A phenylalanine on a helix of the target, a PqqD family protein from Rhodospirillum rubrum, marked the binding site, which ran from a hydrophobic helical face to a set of acidic loops.

Target sequence: MERRPDHSKDFAFMITLASRIAIRPGLMAREIDDEMVMMDIESGQYFTLDGVGTEVWRLLGQPIQVSTLGDRLMELYEGDRTAIDADLLRFLESLLEKRLIEIRP

Starting antibody Fv: VH: DVQLQESGPSLVKPSQTLSLTCSVTGDSIFFHRHSWIRKFPGNRLEYMGYVELFGVPYYNPSLKSRISITRDTSKNQYYLDLNSVTTEDTATYYCANWKLRYWGQGTLVTVSA VL: DIVLTQSPATLSVTPGNSVSLSCRASQSVSNKLHWYQQKSHESPRLLIKYASTLESGIPSRFSGSGSGTDFTLSINSVETEDFGMYFCQQSYSDIFTFGGGTKLEIK

Co-folded model of the target and the binder:
């Protein structure tokens, strides 16, 4: 709560349904033992995903608009679109925070 | 350094609902599936179920009519509700990731009148 | 349900000796069999994953072998800190099951 923000730096770098996203260059990834294992080539840091997270990662194999990614998930998981979109956006924000994906123009 | 911590009541009366919270720190709950496990007196372990990304749960058939596993991604928490408990539900309850590598410390829940 | 049967139920050993613990599955679980240690008042600790892969930070005196239905956990030169419960767990089915455990105790 004791924030002293620079006004020009307070803009959220948020993913929206209109955003186009891609896996960041410089990662290696492969599936090992029920997980997707991702490694940052430069730092050697590892990250893993399992279950549905692995499926979302596969759909990022080419740059994709988030709303299109949501469309594909609705084909696979039959659910409330608004809830899926909210969870997808939060999931993608977590990947962005870990520098696993990037927003493309 | 992923950490999991169970919280909730240690005493529940028969026929009530046992409700527990798992708080996850050090990473996002989106990256992995998350499980509940319990250990009965006598050292028997029972896998209760897990929850997937988008909130889809998978339950042990032995509990399916009584169990609910849910999550709140904004709080990085997931939850266990076990309905209509009896004294046979007395156990130590653990939260863990799906691969069962990271475990909470466990919380003993006693079901007693 | 995939039933995992552990034997023996109790194993008494003098520190320094080696032991083997058995886990038998009621049907093949491929290599999706994992081993845990649980000491009194502690949470389970993963030792061996996928039948034979030693988990990071676990002493090399622990090893695992087997596939399909028959699995073994071996402890070479048991130390006093190794006493406690040992459980096997399968992840082949959507709902995991555990063995009944082997208690390793000092002779």
């Amino acid at each position: 709560m004791e924030r002293r923000p620079d006004h020009s730096k307070d803009f959220a770098f948020m993913i929206t349904l209109a955003s186009r996203i891609a896996i960041r260059p410089g990662l290696m990834a492969r599936e090992i033992d029920d997980e997707m294992v991702m490694m940052d080539i430069e730092s050697g840091q590892y990250f893993t995903l399992d279950g549905v997270g692995t499926e979302v990662w596969r759909l990022l194999g080419q740059p994709i608009q988030v709303s299109t990614l949501g469309d594909r998930l609705m084909e696979l998981y039959e659910g409330d679109r608004t809830a899926i979109d909210a969870d997808l956006l939060r999931f993608l924000e977590s990947l962005l925070e870990k520098r696993l994906i990037e927003i493309r123009p | 350094d992923v950490q999991l911590q169970e919280s909730g009541p240690s005493l529940v009366k028969p026929s009530q609902t046992l409700s527990l919270t798992c708080s996850v720190t050090g990473d996002s709950i989106f990256f992995h599936r998350h499980s509940w496990i319990r250990k009965f007196p006598g050292n028997r372990l029972e896998y209760m179920g897990y929850v997937e990304l988008f909130g889809v749960p998978y339950y042990n058939p032995s509990l399916k009519s009584r169990i609910s596993i849910t999550r709140d991604t904004s709080k990085n928490q997931y939850y266990l509700d076990l309905n209509s408990v009896t004294t046979e539900d007395t156990a130590t309850y653990y939260c863990a990731n799906w691969k069962l590598r990271y475990w909470g410390q466990g919380t003993l829940v006693t079901v007693s009148a | 349900d995939i039933v995992l049967t552990q034997s023996p139920a109790t194993l008494s050993v003098t520190p320094g000796n080696s032991v083997s613990l058995s886990c038998r599955a009621s049907q093949s679980v491929s290599n999706k069999l994992h081993w845990y240690q649980q000491k009194s008042h502690e949470s389970p600790r993963l030792l061996i994953k996928y039948a034979s892969t030693l988990e990071s930070g676990i002493p090399s005196r622990f090893s695992g072998s087997g596939s399909g239905t028959d699995f073994t956990l071996s402890i070479n030169s048991v130390e006093t800190e190794d006493f406690g419960m040992y459980f096997c767990q399968q992840s082949y089915s959507d709902i995991f099951t555990f063995g009944g455990g082997t208690k390793l105790e000092i002779k």

The structures were computed rather than measured, and every effect on binding is a prediction. Binder residues carry H: (heavy) or L: (light) and are numbered sequentially along each chain; target residues have no prefix.

Design 1 combined H:F31N and L:V29I. H:F31, in CDR-H1, lay against L49, F91, S94, L95 and K98, while L:V29 made no consistent contact. The predicted verdict was a large loss. Asparagine kept the backbone hydrogen bond to D50 but packed only on L49, probably leaving a hydrophobic patch uncovered.

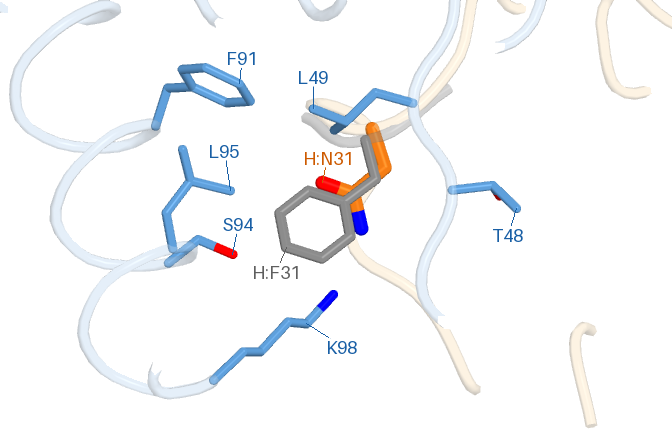
H:F31N near L49, F91 and L95, with the old side chain gray, the new one orange and target residues blue. Here and below, any dashes link polar atoms that lie close in one sampled model; the text counts only contacts that most of the models share.

Design 2 paired H:S28W with H:F54Y. H:S28 grazed S94, and H:F54, in CDR-H2, sat among V52, V56, L73, I84, D87 and L88. Predicted binding stayed about level. The pose shifted, and tryptophan found no lasting partner. Tyrosine left V56, L73 and L88 but reached Y77 and hydrogen-bonded to D87, perhaps an even trade.

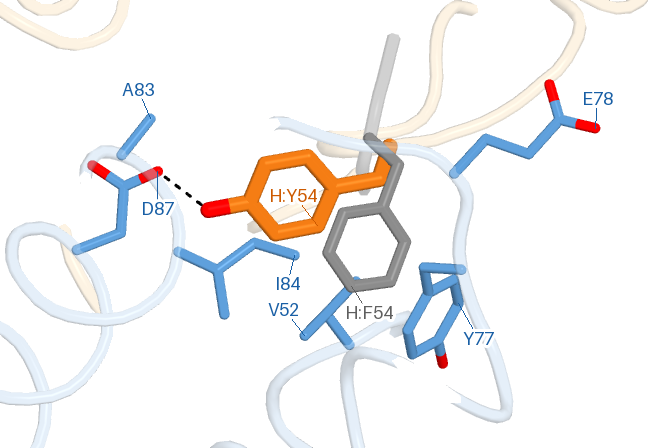
H:F54Y near V52, Y77 and D87, with the old binder laid onto the new pose.

Design 3 carried H:R33Y, replacing a CDR-H1 arginine that touched G51 and formed a salt bridge with D50. The mutation was a predicted setback. Tyrosine kept the backbone hydrogen bond to D50 and added a bond to the V52 backbone, but the bridge disappeared, as did one between H:K99 and E35. A neutral ring may suit this acidic surface less than a flexible cation.

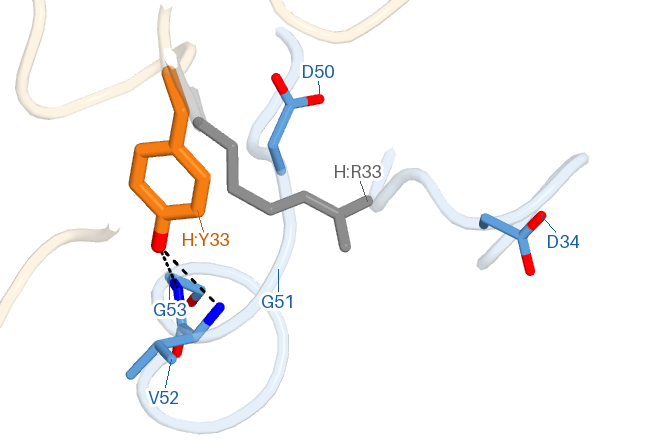
H:R33Y near D50, G51 and V52.

Design 4 introduced H:E52A and H:F54P into CDR-H2. H:E52 touched G51 and hydrogen-bonded to the V52 backbone, while H:F54 filled the adjoining pocket. Taken together, the mutations appeared to disfavor modelled binding strongly. No reliable pose emerged. Both side chains shrank, and proline may have distorted the loop, but their effects could not be separated.

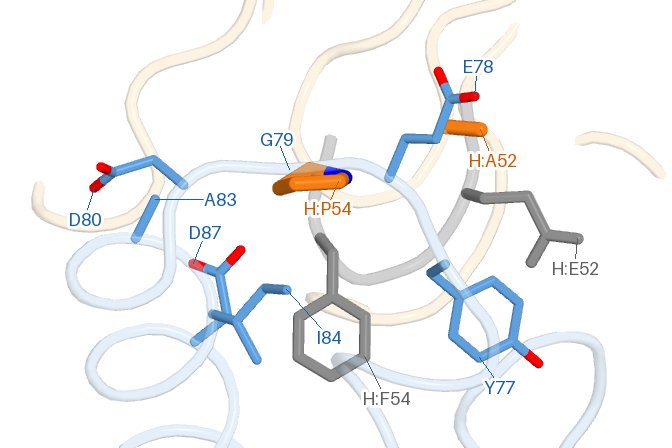
H:F54P and H:E52A, shown with Y77, I84 and D87.

Design 5 combined H:R33F with H:L53F, replacing the arginine at D50 and a leucine resting on V52 and F91. The computed verdict was a large loss. The binder could not be placed with confidence, so crowding by two new rings was only a conjecture.

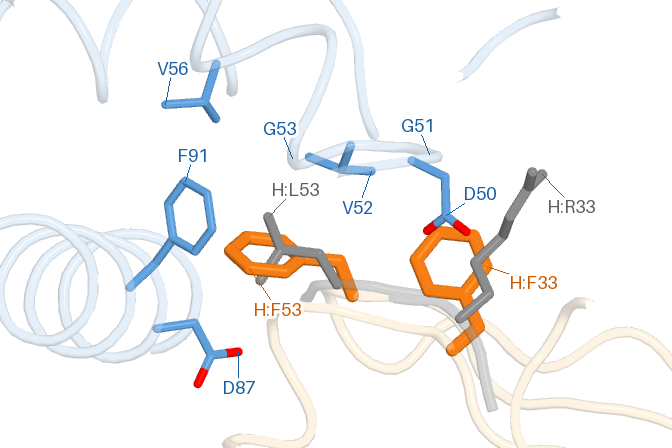
H:R33F and H:L53F, shown with D50, V52 and F91.

Design 6 paired H:R33K, facing D50, with L:Y50L in CDR-L2, where tyrosine hydrogen-bonded to D34 and the D33 backbone. Predicted binding held about steady. Lysine stayed against D50 without a salt bridge, and leucine merely touched D33. H:K99 moved its bridge from E35 to D33, which L:K32 also engaged, possibly compensating for the lost bonds.

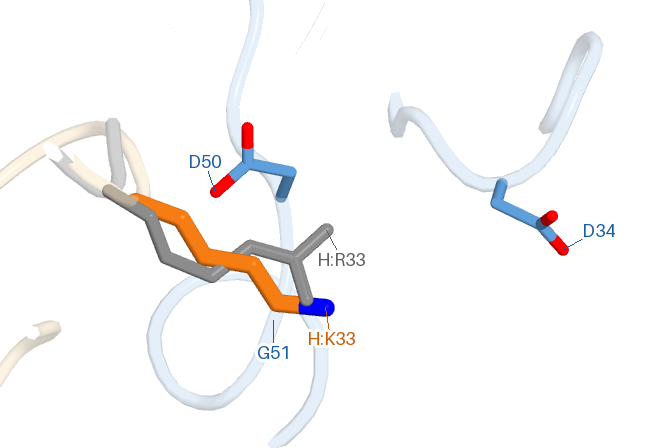
H:R33K near D34, D50 and G51.

Design 7 made L:Y50K alone, removing the same tyrosine from D33 and D34. This was a neutral change for predicted binding. A salt bridge to D33 replaced the hydrogen bonds, suggesting that this acidic edge accepted several kinds of partner.

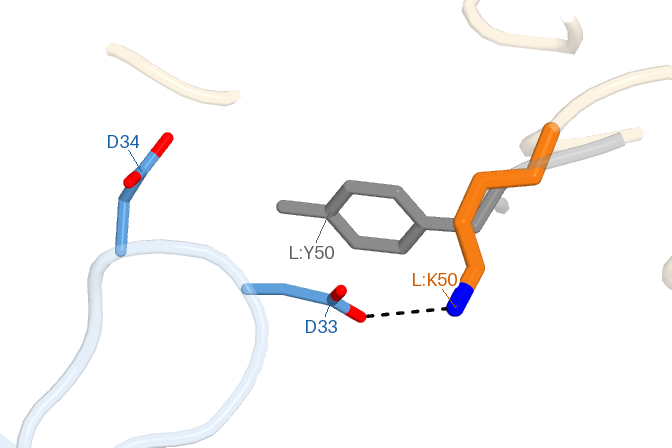
L:Y50K near D33 and D34.

Design 8 introduced H:F30Y and H:F54N. H:F30, in CDR-H1, lay along D87, R90 and F91, and H:F54 occupied the pocket at V52 and I84. As a pair, the mutations appeared to disfavor computed binding strongly. The pose was uncertain; a small polar amide plausibly suited the pocket poorly, although neither mutation was tested alone.

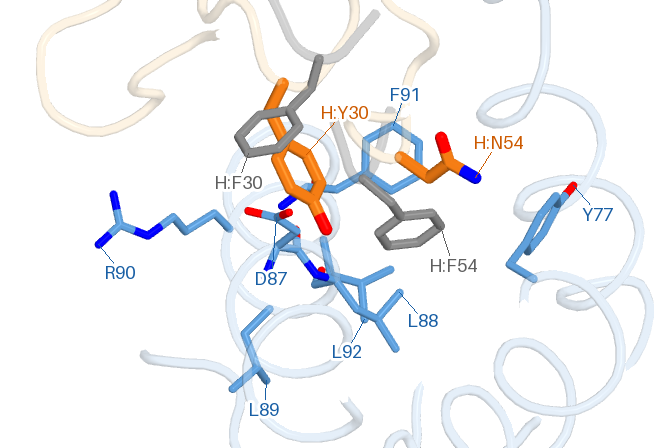
H:F54N and H:F30Y near Y77, D87 and F91, with the variant laid onto the earlier design's pose.

Design 9 combined H:S28N, at the serine brushing S94, with H:F31N, at the ring between L49 and the F91 helix. The predicted verdict was a loss. H:N28 hydrogen-bonded to S94, but H:N31 touched only L49. The new bond apparently could not replace the ring's packing, and the starting Fv remained the working design.

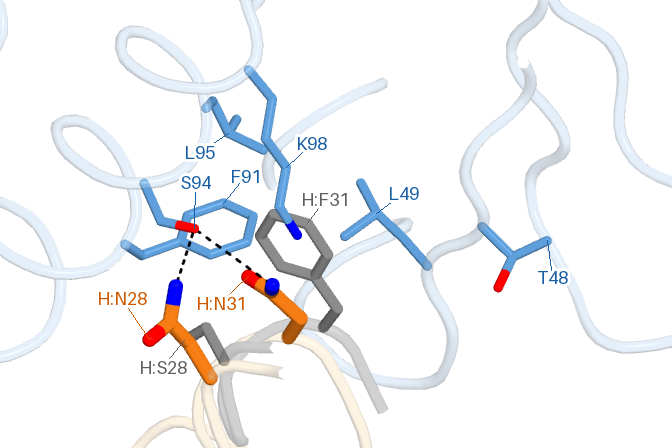
H:F31N and H:S28N near L49, F91 and S94.

Design 10 paired H:F31Y with H:F54I, changing the phenylalanines at the L49/F91 patch and the V52 pocket. Predicted binding rose, and this became the working design. Tyrosine preserved the ring's contacts and added a hydrogen bond to S94, while isoleucine still touched V52, I84, D87 and L88. Adding a bond while retaining hydrophobic packing was a likely benefit, though the gain could be assigned only to the pair.

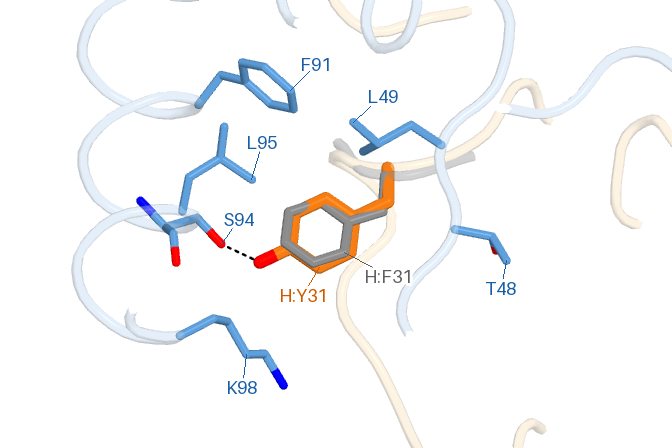
H:F31Y near L49, F91, S94 and K98.

Design 11 introduced H:L53K and H:W98K. In the working design, H:L53 contacted F91 and H:W98, in CDR-H3, contacted D34. The mutations were a severe predicted setback. No dependable pose was available to explain it, although burying a charge beside F91 would probably be costly.

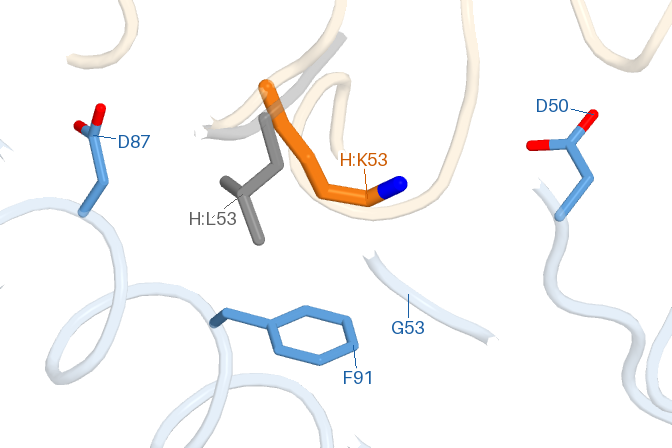
H:L53K, shown with D50, D87 and F91.

Design 12 combined H:Y31L with H:K99R. H:Y31 covered the L49/F91 patch, and H:K99, in CDR-H3, bonded to E35 and the D33 backbone. Together they appeared to weaken modelled binding greatly. Leucine lost S94, L95 and the backbone bond to D50, while arginine kept the E35 bridge but released D33. Hydrophobicity alone may have been insufficient at H:31, though arginine could have contributed.

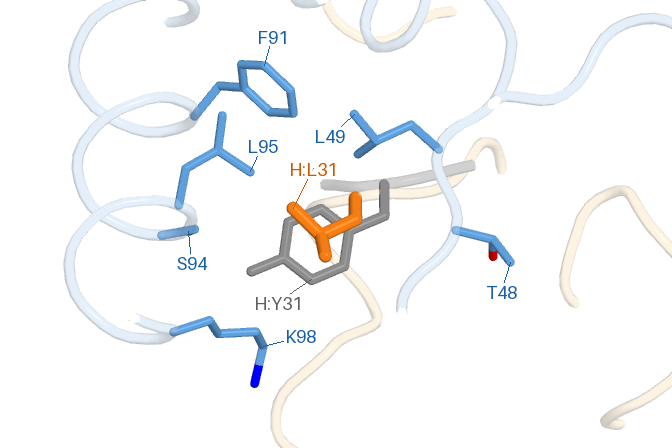
H:Y31L near L49, F91, S94 and L95.

Design 13 carried H:G55N, at a CDR-H2 glycine that only skimmed E78. The computed verdict was a gain, and the mutation joined the working design. The new residue's backbone hydrogen-bonded to D87, H:L53 regained V52 and H:I54 reached Y77, although contacts with L88 and L95 lapsed. Asparagine probably acted by reseating the loop.

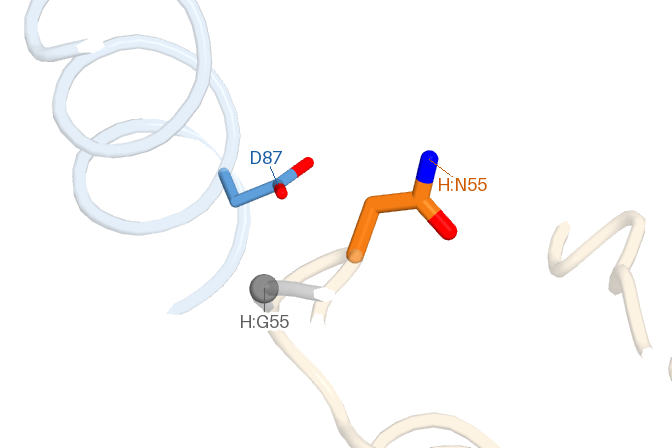
H:G55N near D87, with the old binder laid onto the new pose.

Design 14 paired H:W98H with H:K99Y, replacing the tryptophan on D34 and the lysine at D33 and E35. Predicted binding dropped. Histidine scarcely reached D50, tyrosine touched only D34, and H:R33 lost its salt bridge. Removing the positive charge beside E35 was a plausible cause, but was not isolated.

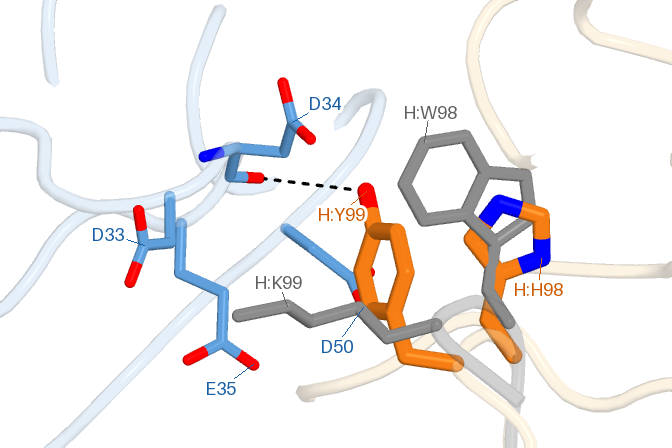
H:K99Y and H:W98H near D33, D34, E35 and D50.

Design 15 introduced H:F30I and H:W98G. H:F30 lay on R90, F91 and S94, and H:W98 on D34. The mutations were an improvement for predicted binding, and both were kept. Isoleucine retained R90 and F91, while glycine made no persistent contact. H:Y31 regained L95, and the H:I54 backbone bonded to D87. However, D50 lost its bridge to H:R33 and its backbone bond to H:Y31, and lay near the like charge of H:E52. Smaller side chains may have eased seating on the helices, but these mixed contacts did not clearly explain the gain.

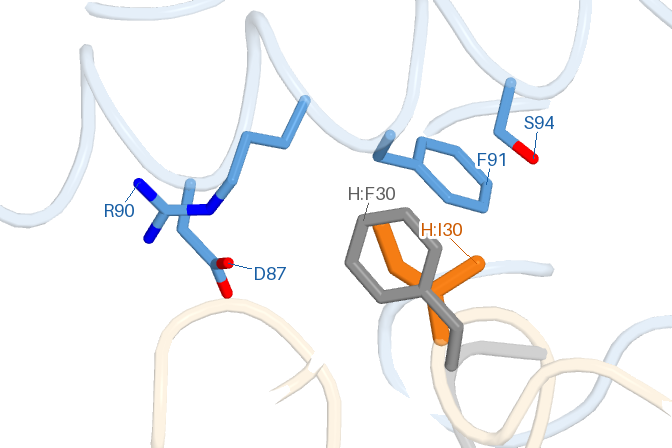
H:F30I near D87, R90, F91 and S94.

Design 15 was the best overall, carrying H:F30I, H:F31Y, H:F54I, H:G55N and H:W98G. Its predicted binding was far better than that of the starting Fv, and its interface was modelled with confidence.

Final sequence: VH: DVQLQESGPSLVKPSQTLSLTCSVTGDSIIYHRHSWIRKFPGNRLEYMGYVELINVPYYNPSLKSRISITRDTSKNQYYLDLNSVTTEDTATYYCANGKLRYWGQGTLVTVSA VL: DIVLTQSPATLSVTPGNSVSLSCRASQSVSNKLHWYQQKSHESPRLLIKYASTLESGIPSRFSGSGSGTDFTLSINSVETEDFGMYFCQQSYSDIFTFGGGTKLEIK

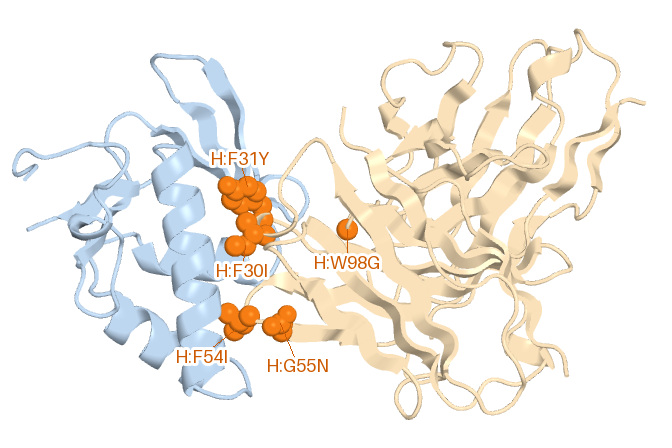
The final complex, with the target pale blue, the binder pale orange and side chains that differ from the start as orange spheres.

The predictions favored an interface carried by CDR-H1 and CDR-H2. They preferred an aromatic ring at H:31 against L49, F91 and L95, with tyrosine also reaching S94, and hydrophobic side chains at H:30, H:53 and H:54 around F91 and V52. Asparagine at H:55 gave the only gain traced to a single mutation. H:H32 on T48 and H:R71 on D87 persisted but were never varied. At the acidic loops, the favored design kept cations at H:33, H:99 and L:32, although a salt bridge to D50 was dispensable, L:50 tolerated substitution and H:98 needed no side chain. The changes to avoid, inferred mostly from paired mutations, were asparagine or leucine at H:31, an aromatic ring at H:33, proline or asparagine at H:54, lysine or phenylalanine at H:53, and tyrosine at H:99.